# Mutational analysis of a nanobody interface with a DUF4007 protein

The target was a bacterial DUF4007 domain-containing protein, possibly represented here by a single domain. Its modelled binding site comprised several helices and neighboring loops, with a mix of charged, polar and hydrophobic residues.

Target sequence: MKNRQSRLDTMERLGFKQSKAGAHLARTMMLDELTSLLAYVDRLEATRADYEKAIKEDNCLGKPSAKARALTARHLVDLYALDPSVALFRNLLFFWKRDPEGRKLLALLCAYARDPILRLSAPIIQNSSPGQAISTQDMADLIEKTFPGRFSPAMLKSAAQNLNGTWTSSGHLIGKRNKFRSKASPTAGAVAYALLLGYLTGAGGLGLFGTEYASLLDCGRDKAIDLAEEAARRGWITFKRVGDVIELGFRNLTTDTEREWLRELC

Starting nanobody (VHH) sequence: EVQLVESGGGLVQAGGSLRLFCAASGFTVRHSYIAWLRQAPGKRREWVALIDSIEFTAYADSVKDRFTISRDNAKNTVSLQMNSLKPEDTAIYFCARFELGGGFLWGQGTQVTVSS

Structure prediction before any mutation:
Amino acid sequence: MKNRQSRLDTMERLGFKQSKAGAHLARTMMLDELTSLLAYVDRLEATRADYEKAIKEDNCLGKPSAKARALTARHLVDLYALDPSVALFRNLLFFWKRDPEGRKLLALLCAYARDPILRLSAPIIQNSSPGQAISTQDMADLIEKTFPGRFSPAMLKSAAQNLNGTWTSSGHLIGKRNKFRSKASPTAGAVAYALLLGYLTGAGGLGLFGTEYASLLDCGRDKAIDLAEEAARRGWITFKRVGDVIELGFRNLTTDTEREWLRELC
Amino acid sequence: EVQLVESGGGLVQAGGSLRLFCAASGFTVRHSYIAWLRQAPGKRREWVALIDSIEFTAYADSVKDRFTISRDNAKNTVSLQMNSLKPEDTAIYFCARFELGGGFLWGQGTQVTVSS
């Protein structure tokens, strides 16, 4: 109990969300809105209040009403925190700017860490072979079985469509009306971010490649290591191999305070 | 070699309890997304319970409030405590982990039989 609660508190401070209703009950991971928002608010020091002002007051996302703007801001905060003091969002920004081809996976990884409904759906995707059809009904059934009687059939259908929409935006699914398992396209930044998420939960060494975050990259270990080495060549992470031992470092992506929190969990 | 081995299955009377274990080798359960699934005779494999690396847990409605998934990091195991067992819980129980590159790593399963 003591160590579990302390770890959960630390994970929440880093930006992970363990439980609570996720944004996918009402929205996708909103990749287009995130892209527009980060293009509009192009400042490293921007606070959550700055992002909220851009959405609500400047209407940078072009929503038709004040209520729509407020809901949009709330969901984007739920998905991404929009707070650079939070490690998950600060590093999303870091890689977003430096690895534009990885943005689909970067957004997915951050949303996945923060949305329990999205996490709940991952087994459906991961237990499917490329080309296999993915049914909206399977997603809806999973939600209903997990939260029986909580949602109307229309709400279940909408949530399932949002989940499939997110997995399509990330590249794990392809199609419009009918969805099929595809393979995501990992990049050096997406790999580095996935490894960082594992590190923040306490993984190290080769164990960083065996986490649930690494599994979302849709590539084998050799490919993931190659991309991690590329990320290291770009100076984003440190990567050292001595014989069969791999060491990765994330000092450039974490603060002294965050590393102190992680040490206290040991 | 990465492996999952289930144990703890057996025959139990309705209303009884049983605790299943999933022992991992070659990886650490603390940082893994682990699920329990079950397959009754003539039926499809169905999801039962899951636990992720930040301690999010979820249960199928049919087992909610009766089953508890937990993790023992020191022993590198995941367990499923099953209380108030019903004949409908009779199945082969599997644990599974997300495989790097997609899919699941499966154990071989352990039989649970609940008599009326």

Residues were numbered sequentially along each chain, not by an antibody scheme. All structures and effects were computed rather than measured, each effect coming from a comparison of predicted interfaces. Each design was built on and compared with the template, meaning the best design up to that point.

## 1. p.Phe104Glu

The CDR3 mutation p.Phe104Glu underperformed the starting template by a wide margin in silico and was discarded. The binder's Phe104 had rested against target Pro123 and Asn127, whereas the glutamate variant could not be placed reliably. A carboxylate is costly to strip of water and probably suited this uncharged patch poorly.

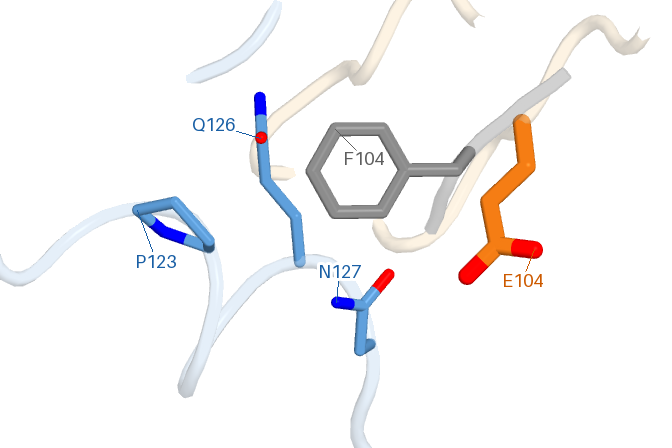
Mutation p.Phe104Glu, with the old side chain in gray, the new one in orange, and target Pro123, Gln126 and Asn127 in blue. In every panel, a dashed line is a polar contact in that particular model; the text goes by what most predictions agree on, which may be fewer bonds.

## 2. p.Arg30Tyr + p.Ile54Leu

The design carrying p.Arg30Tyr + p.Ile54Leu outperformed the template in silico and replaced it. In CDR1, Arg30 had lain against the similarly charged target Arg7; tyrosine kept that contact and added a hydrogen bond. In CDR2, Leu54 still touched target Met11 and Phe16 but exchanged Arg119 for Gln18, with which it formed a backbone hydrogen bond. The backbone of binder Gly101 also gained a hydrogen bond to target Lys183. Relief of charge repulsion and a better hydrophobic fit were both plausible causes, but could not be separated.

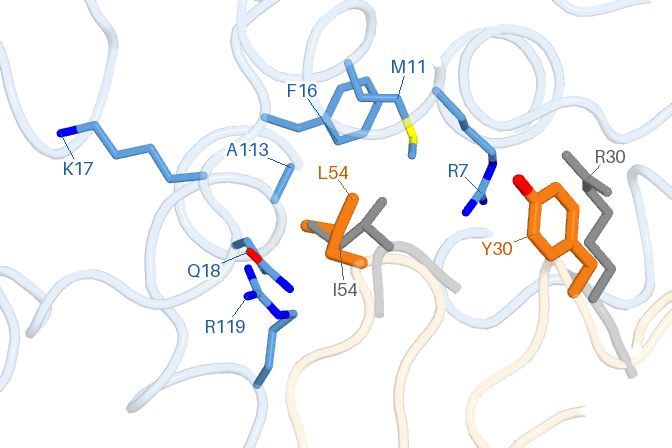
Mutations p.Arg30Tyr + p.Ile54Leu with target Arg7, Met11, Phe16, Gln18 and Arg119.

## 3. p.Phe104Leu

With p.Phe104Leu, the nanobody outperformed the template in silico, and the mutation was carried forward. Leucine retained the contact with target Asn127 and gave up Pro123, while binder Tyr33 gained contact with target Arg119. A smaller side chain that remained nonpolar may have let the surrounding interface settle more closely.

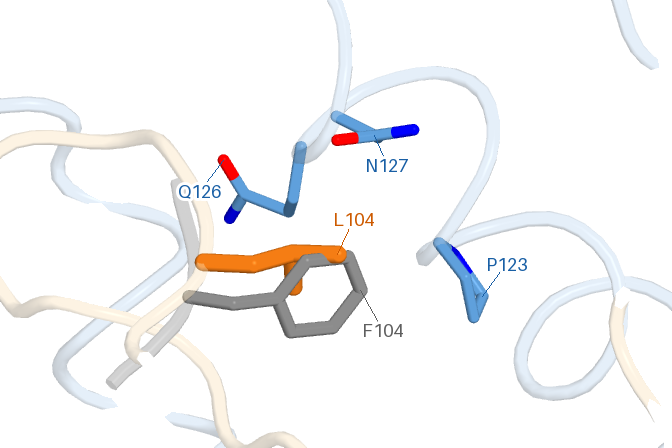
Mutation p.Phe104Leu beside target Pro123, Gln126 and Asn127.

## 4. p.Tyr30Phe + p.Leu100Tyr

Combining p.Tyr30Phe + p.Leu100Tyr gave a design that underperformed in silico, so neither was kept. Without the hydroxyl, binder Phe30 touched target Arg7 but lost the hydrogen bond. In CDR3, Leu100 had contacted target Ala214, Gly220 and Arg221. Tyrosine kept Arg221 but traded the others for Phe209 and Gly210, hydrogen bonding to the Phe209 backbone. Either the lost bond or the shifted CDR3 contacts could have been responsible.

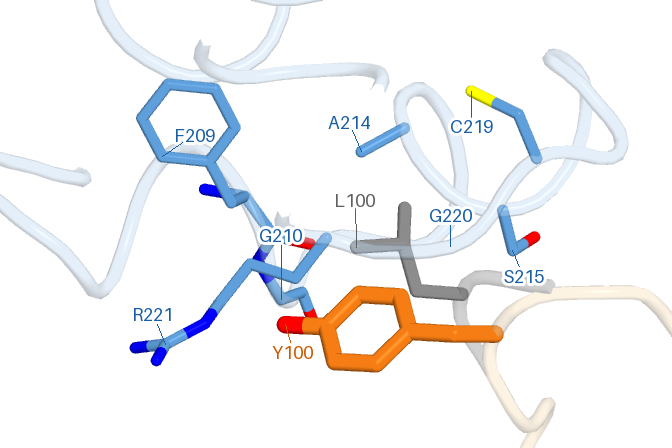
Mutation p.Leu100Tyr with target Phe209, Gly210, Ala214, Gly220 and Arg221.

## 5. p.Glu55Asp

In silico, p.Glu55Asp performed about on a par with the template, which stayed in place. The shorter CDR2 side chain lost contact with target Leu8, but the salt bridge to Arg4 and the backbone hydrogen bond to Gln18 persisted. Charge appeared to matter more here than length.

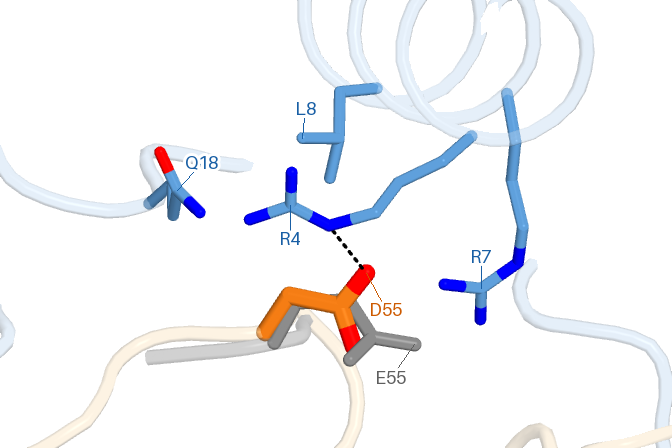
Mutation p.Glu55Asp near target Arg4, Arg7, Leu8 and Gln18.

## 6. p.Leu100Met

The p.Leu100Met design outperformed the template in silico and succeeded it. Methionine preserved the leucine's contacts with target Ala214, Gly220 and Arg221 and also reached Phe209. Its flexible, unbranched chain probably spanned this surface well; the tyrosine in design 4 had reached Phe209 but left Ala214 and Gly220.

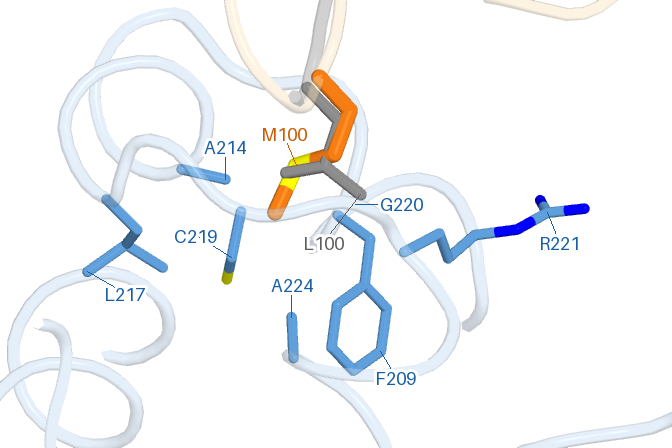
Mutation p.Leu100Met among target Phe209, Ala214, Gly220 and Arg221.

## 7. p.Tyr33Phe + p.Leu104Met

The pair p.Tyr33Phe + p.Leu104Met roughly matched the template in silico and was not adopted. In CDR1, Phe33 stayed against target Pro123 and Glu212 but lost the tyrosine's contact with Arg119, including the hydrogen bond to its backbone. Binder Met104 touched target Gln126 in addition to Asn127. The two effects may each have been small, or may have cancelled.

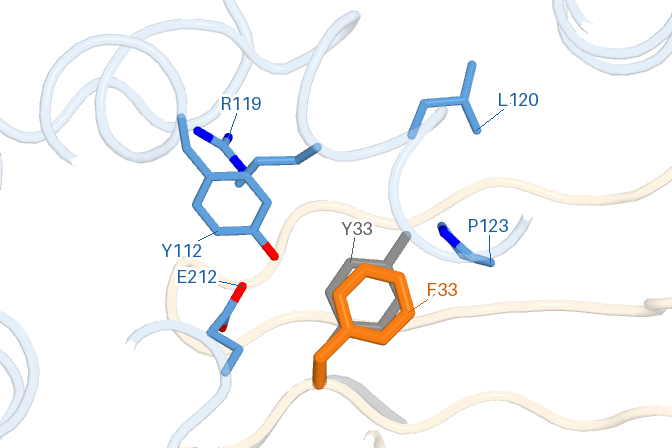
Mutation p.Tyr33Phe with target Arg119, Pro123 and Glu212.

## 8. p.Leu54Tyr + p.Tyr59Ser

Introducing p.Leu54Tyr + p.Tyr59Ser into CDR2 produced a design that greatly underperformed in silico and was set aside. Binder Leu54 had nestled against target Met11, Phe16 and Gln18, while binder Tyr59 only grazed target Lys145 and Thr146. No dependable arrangement emerged for the variant. Crowding by the larger ring at position 54 was a plausible cause, although a contribution from Ser59 could not be excluded.

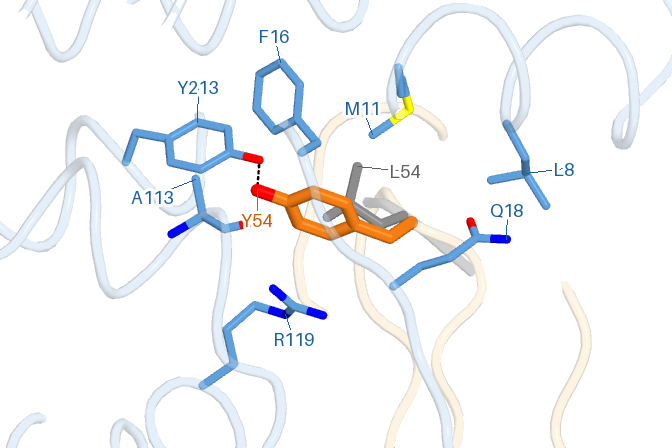
Mutation p.Leu54Tyr beside target Met11, Phe16 and Gln18.

## 9. p.Tyr30Leu + p.Glu55Asp

Together, p.Tyr30Leu + p.Glu55Asp outperformed the template in silico, and both were retained. Binder Leu30 stayed against target Arg7 but lost the hydrogen bond to it and a contact with Met1. Binder Asp55 preserved the glutamate's interactions with target Arg4, Gln18 and, this time, Leu8. Elsewhere, binder His31 gained contact with target Thr211 and a main-chain hydrogen bond with Glu212, which binder Phe98 no longer touched.

Because p.Glu55Asp alone had been neutral on an earlier template, the gain may have come from Leu30 or from the combination, perhaps through a repositioning of CDR1.

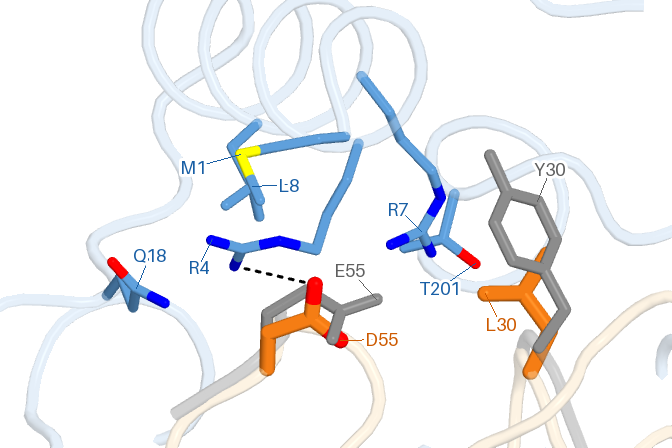
Mutations p.Tyr30Leu + p.Glu55Asp with target Met1, Arg4, Arg7, Leu8 and Gln18.

## 10. p.Leu54Asp + p.Phe56Tyr

The CDR2 mutations p.Leu54Asp + p.Phe56Tyr underperformed severely in silico, leaving the template unchanged. Binder Leu54 had lain against target Met11 and Phe16, and binder Phe56 against target Pro116; the variant's position was too uncertain to assign contacts. Placing a charge on a hydrophobic patch was probably unfavorable, though this was not tested apart from the new hydroxyl at position 56.

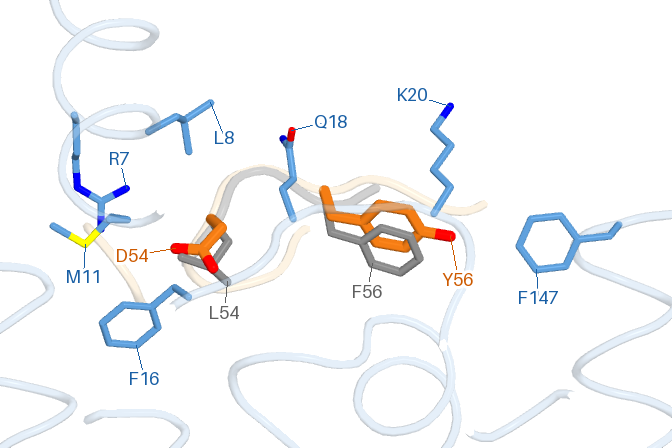
The p.Leu54Asp + p.Phe56Tyr variant overlaid on the template's pose, with target Met11, Phe16, Gln18 and Phe147.

## 11. p.Asp52Lys + p.Ser53Tyr

With p.Asp52Lys + p.Ser53Tyr, the design underperformed heavily in silico and was dropped. Binder Asp52 had formed a salt bridge with target Arg119, despite lying near the acidic Glu212. Binder Ser53 had hydrogen bonded to target Arg7 and Glu212 through its backbone, and to Glu212 through its hydroxyl. The variant yielded no trustworthy complex. Lysine may have repelled Arg119, and tyrosine may have been too large for the serine's place.

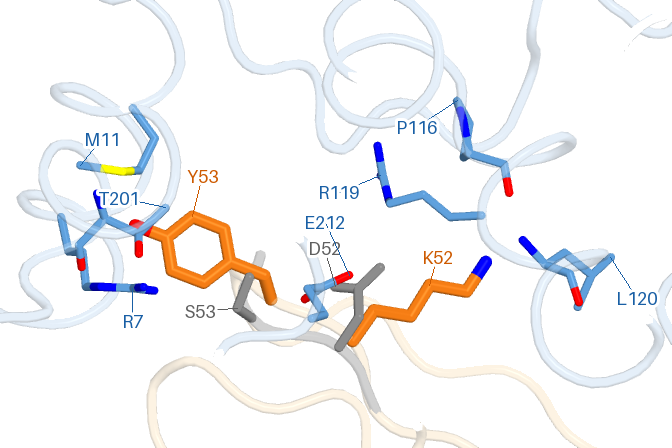
The p.Asp52Lys + p.Ser53Tyr variant superimposed on the template's pose, with target Arg7, Arg119 and Glu212.

## 12. p.Gly101Met

In CDR3, p.Gly101Met underperformed the template in silico and was not kept. The glycine backbone had hydrogen bonded to target Lys183 and to the main chain of Cys219. Methionine lost these bonds and instead leaned on target Cys219 and Gly220. Glycine's small size and flexibility probably allowed an approach that the larger residue hindered.

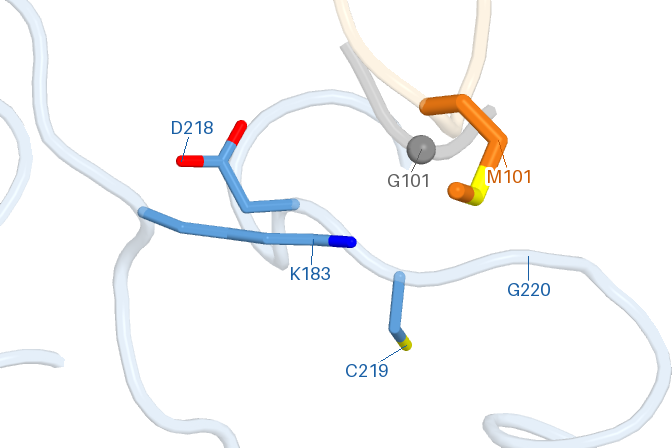
Mutation p.Gly101Met near target Lys183, Asp218, Cys219 and Gly220.

## 13. p.Phe98Asn

The p.Phe98Asn design underperformed in silico, and the template stood. The CDR3 phenylalanine had covered target Ala122, Pro123, Gln126 and Ser215, whereas asparagine reached only Gln126, with a hydrogen bond. Binder His31 gained hydrogen bonds to the backbones of target Thr201 and Ala203, but the new polar interactions apparently did not compensate for the lost ring.

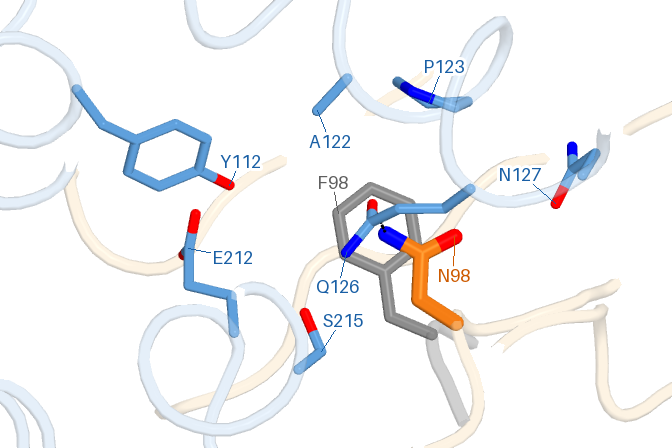
Mutation p.Phe98Asn with target Ala122, Pro123, Gln126 and Ser215.

## 14. p.Asp55Gln + p.Ala58Ser

In silico, p.Asp55Gln + p.Ala58Ser underperformed the template by a large margin, and neither was adopted. Binder Asp55 had formed a salt bridge with target Arg4, while binder Ala58 only brushed target Leu120 and Thr146. The variant could not be positioned with confidence. Loss of the negative charge was a reasonable explanation, since both acidic residues had been tolerated at position 55, but Ser58 may also have contributed.

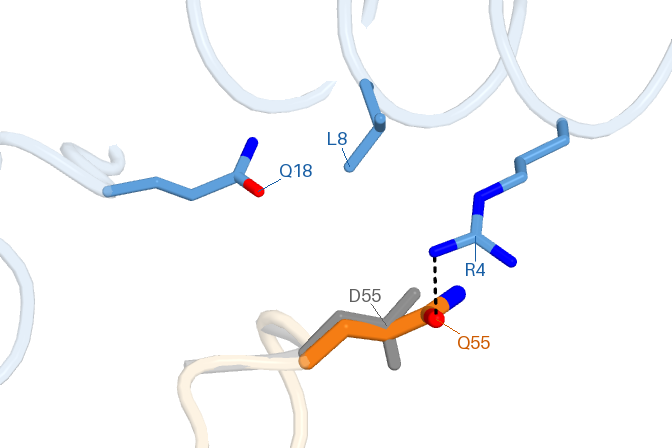
Mutation p.Asp55Gln beside target Arg4, Leu8 and Gln18.

## Final design

Design 9 was the best overall and far outperformed the starting nanobody in silico, with a confidently predicted interface. Relative to the start, it carried p.Arg30Leu + p.Ile54Leu + p.Glu55Asp + p.Leu100Met + p.Phe104Leu.

Final sequence: EVQLVESGGGLVQAGGSLRLFCAASGFTVLHSYIAWLRQAPGKRREWVALIDSLDFTAYADSVKDRFTISRDNAKNTVSLQMNSLKPEDTAIYFCARFEMGGGLLWGQGTQVTVSS

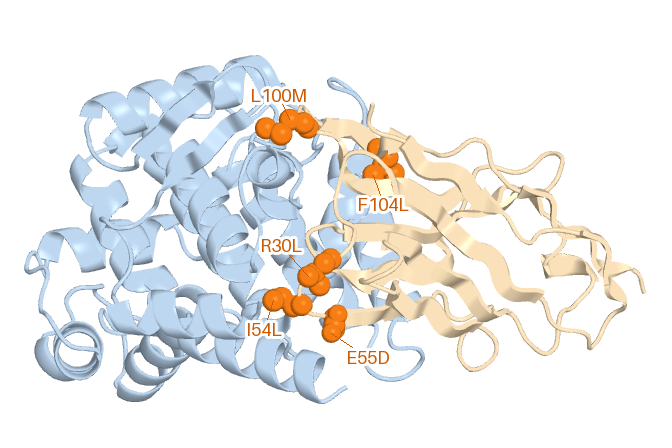
The final complex, with the target in pale blue, the binder in pale orange and the side chains that differ from the start as orange spheres.

## What the predictions favored

In CDR2, the predictions favored acidic residues at binder positions 52 and 55, facing target Arg119 and Arg4. Between them sat a small hydrogen-bonding serine at 53, engaging target Glu212, and a leucine at 54, against target Met11 and Phe16. In CDR1, they favored an uncharged residue at 30 beside target Arg7, leucine in the best design, with binder His31 and Tyr33 bonding to the target's backbone.

In CDR3, the preferred residues were an aromatic ring at 98 over target Ala122 and Pro123, flexible methionine at 100 reaching target Phe209, glycine at 101 for backbone hydrogen bonds, and a medium-sized nonpolar residue at 104.

Single mutations argued against a small polar residue at 98, bulk at 101 and negative charge at 104. Paired mutations, which left the cause less certain, argued against tyrosine at 53, 54 or 100, an acid at 54, and reversing or removing the negative charge at 52 or 55.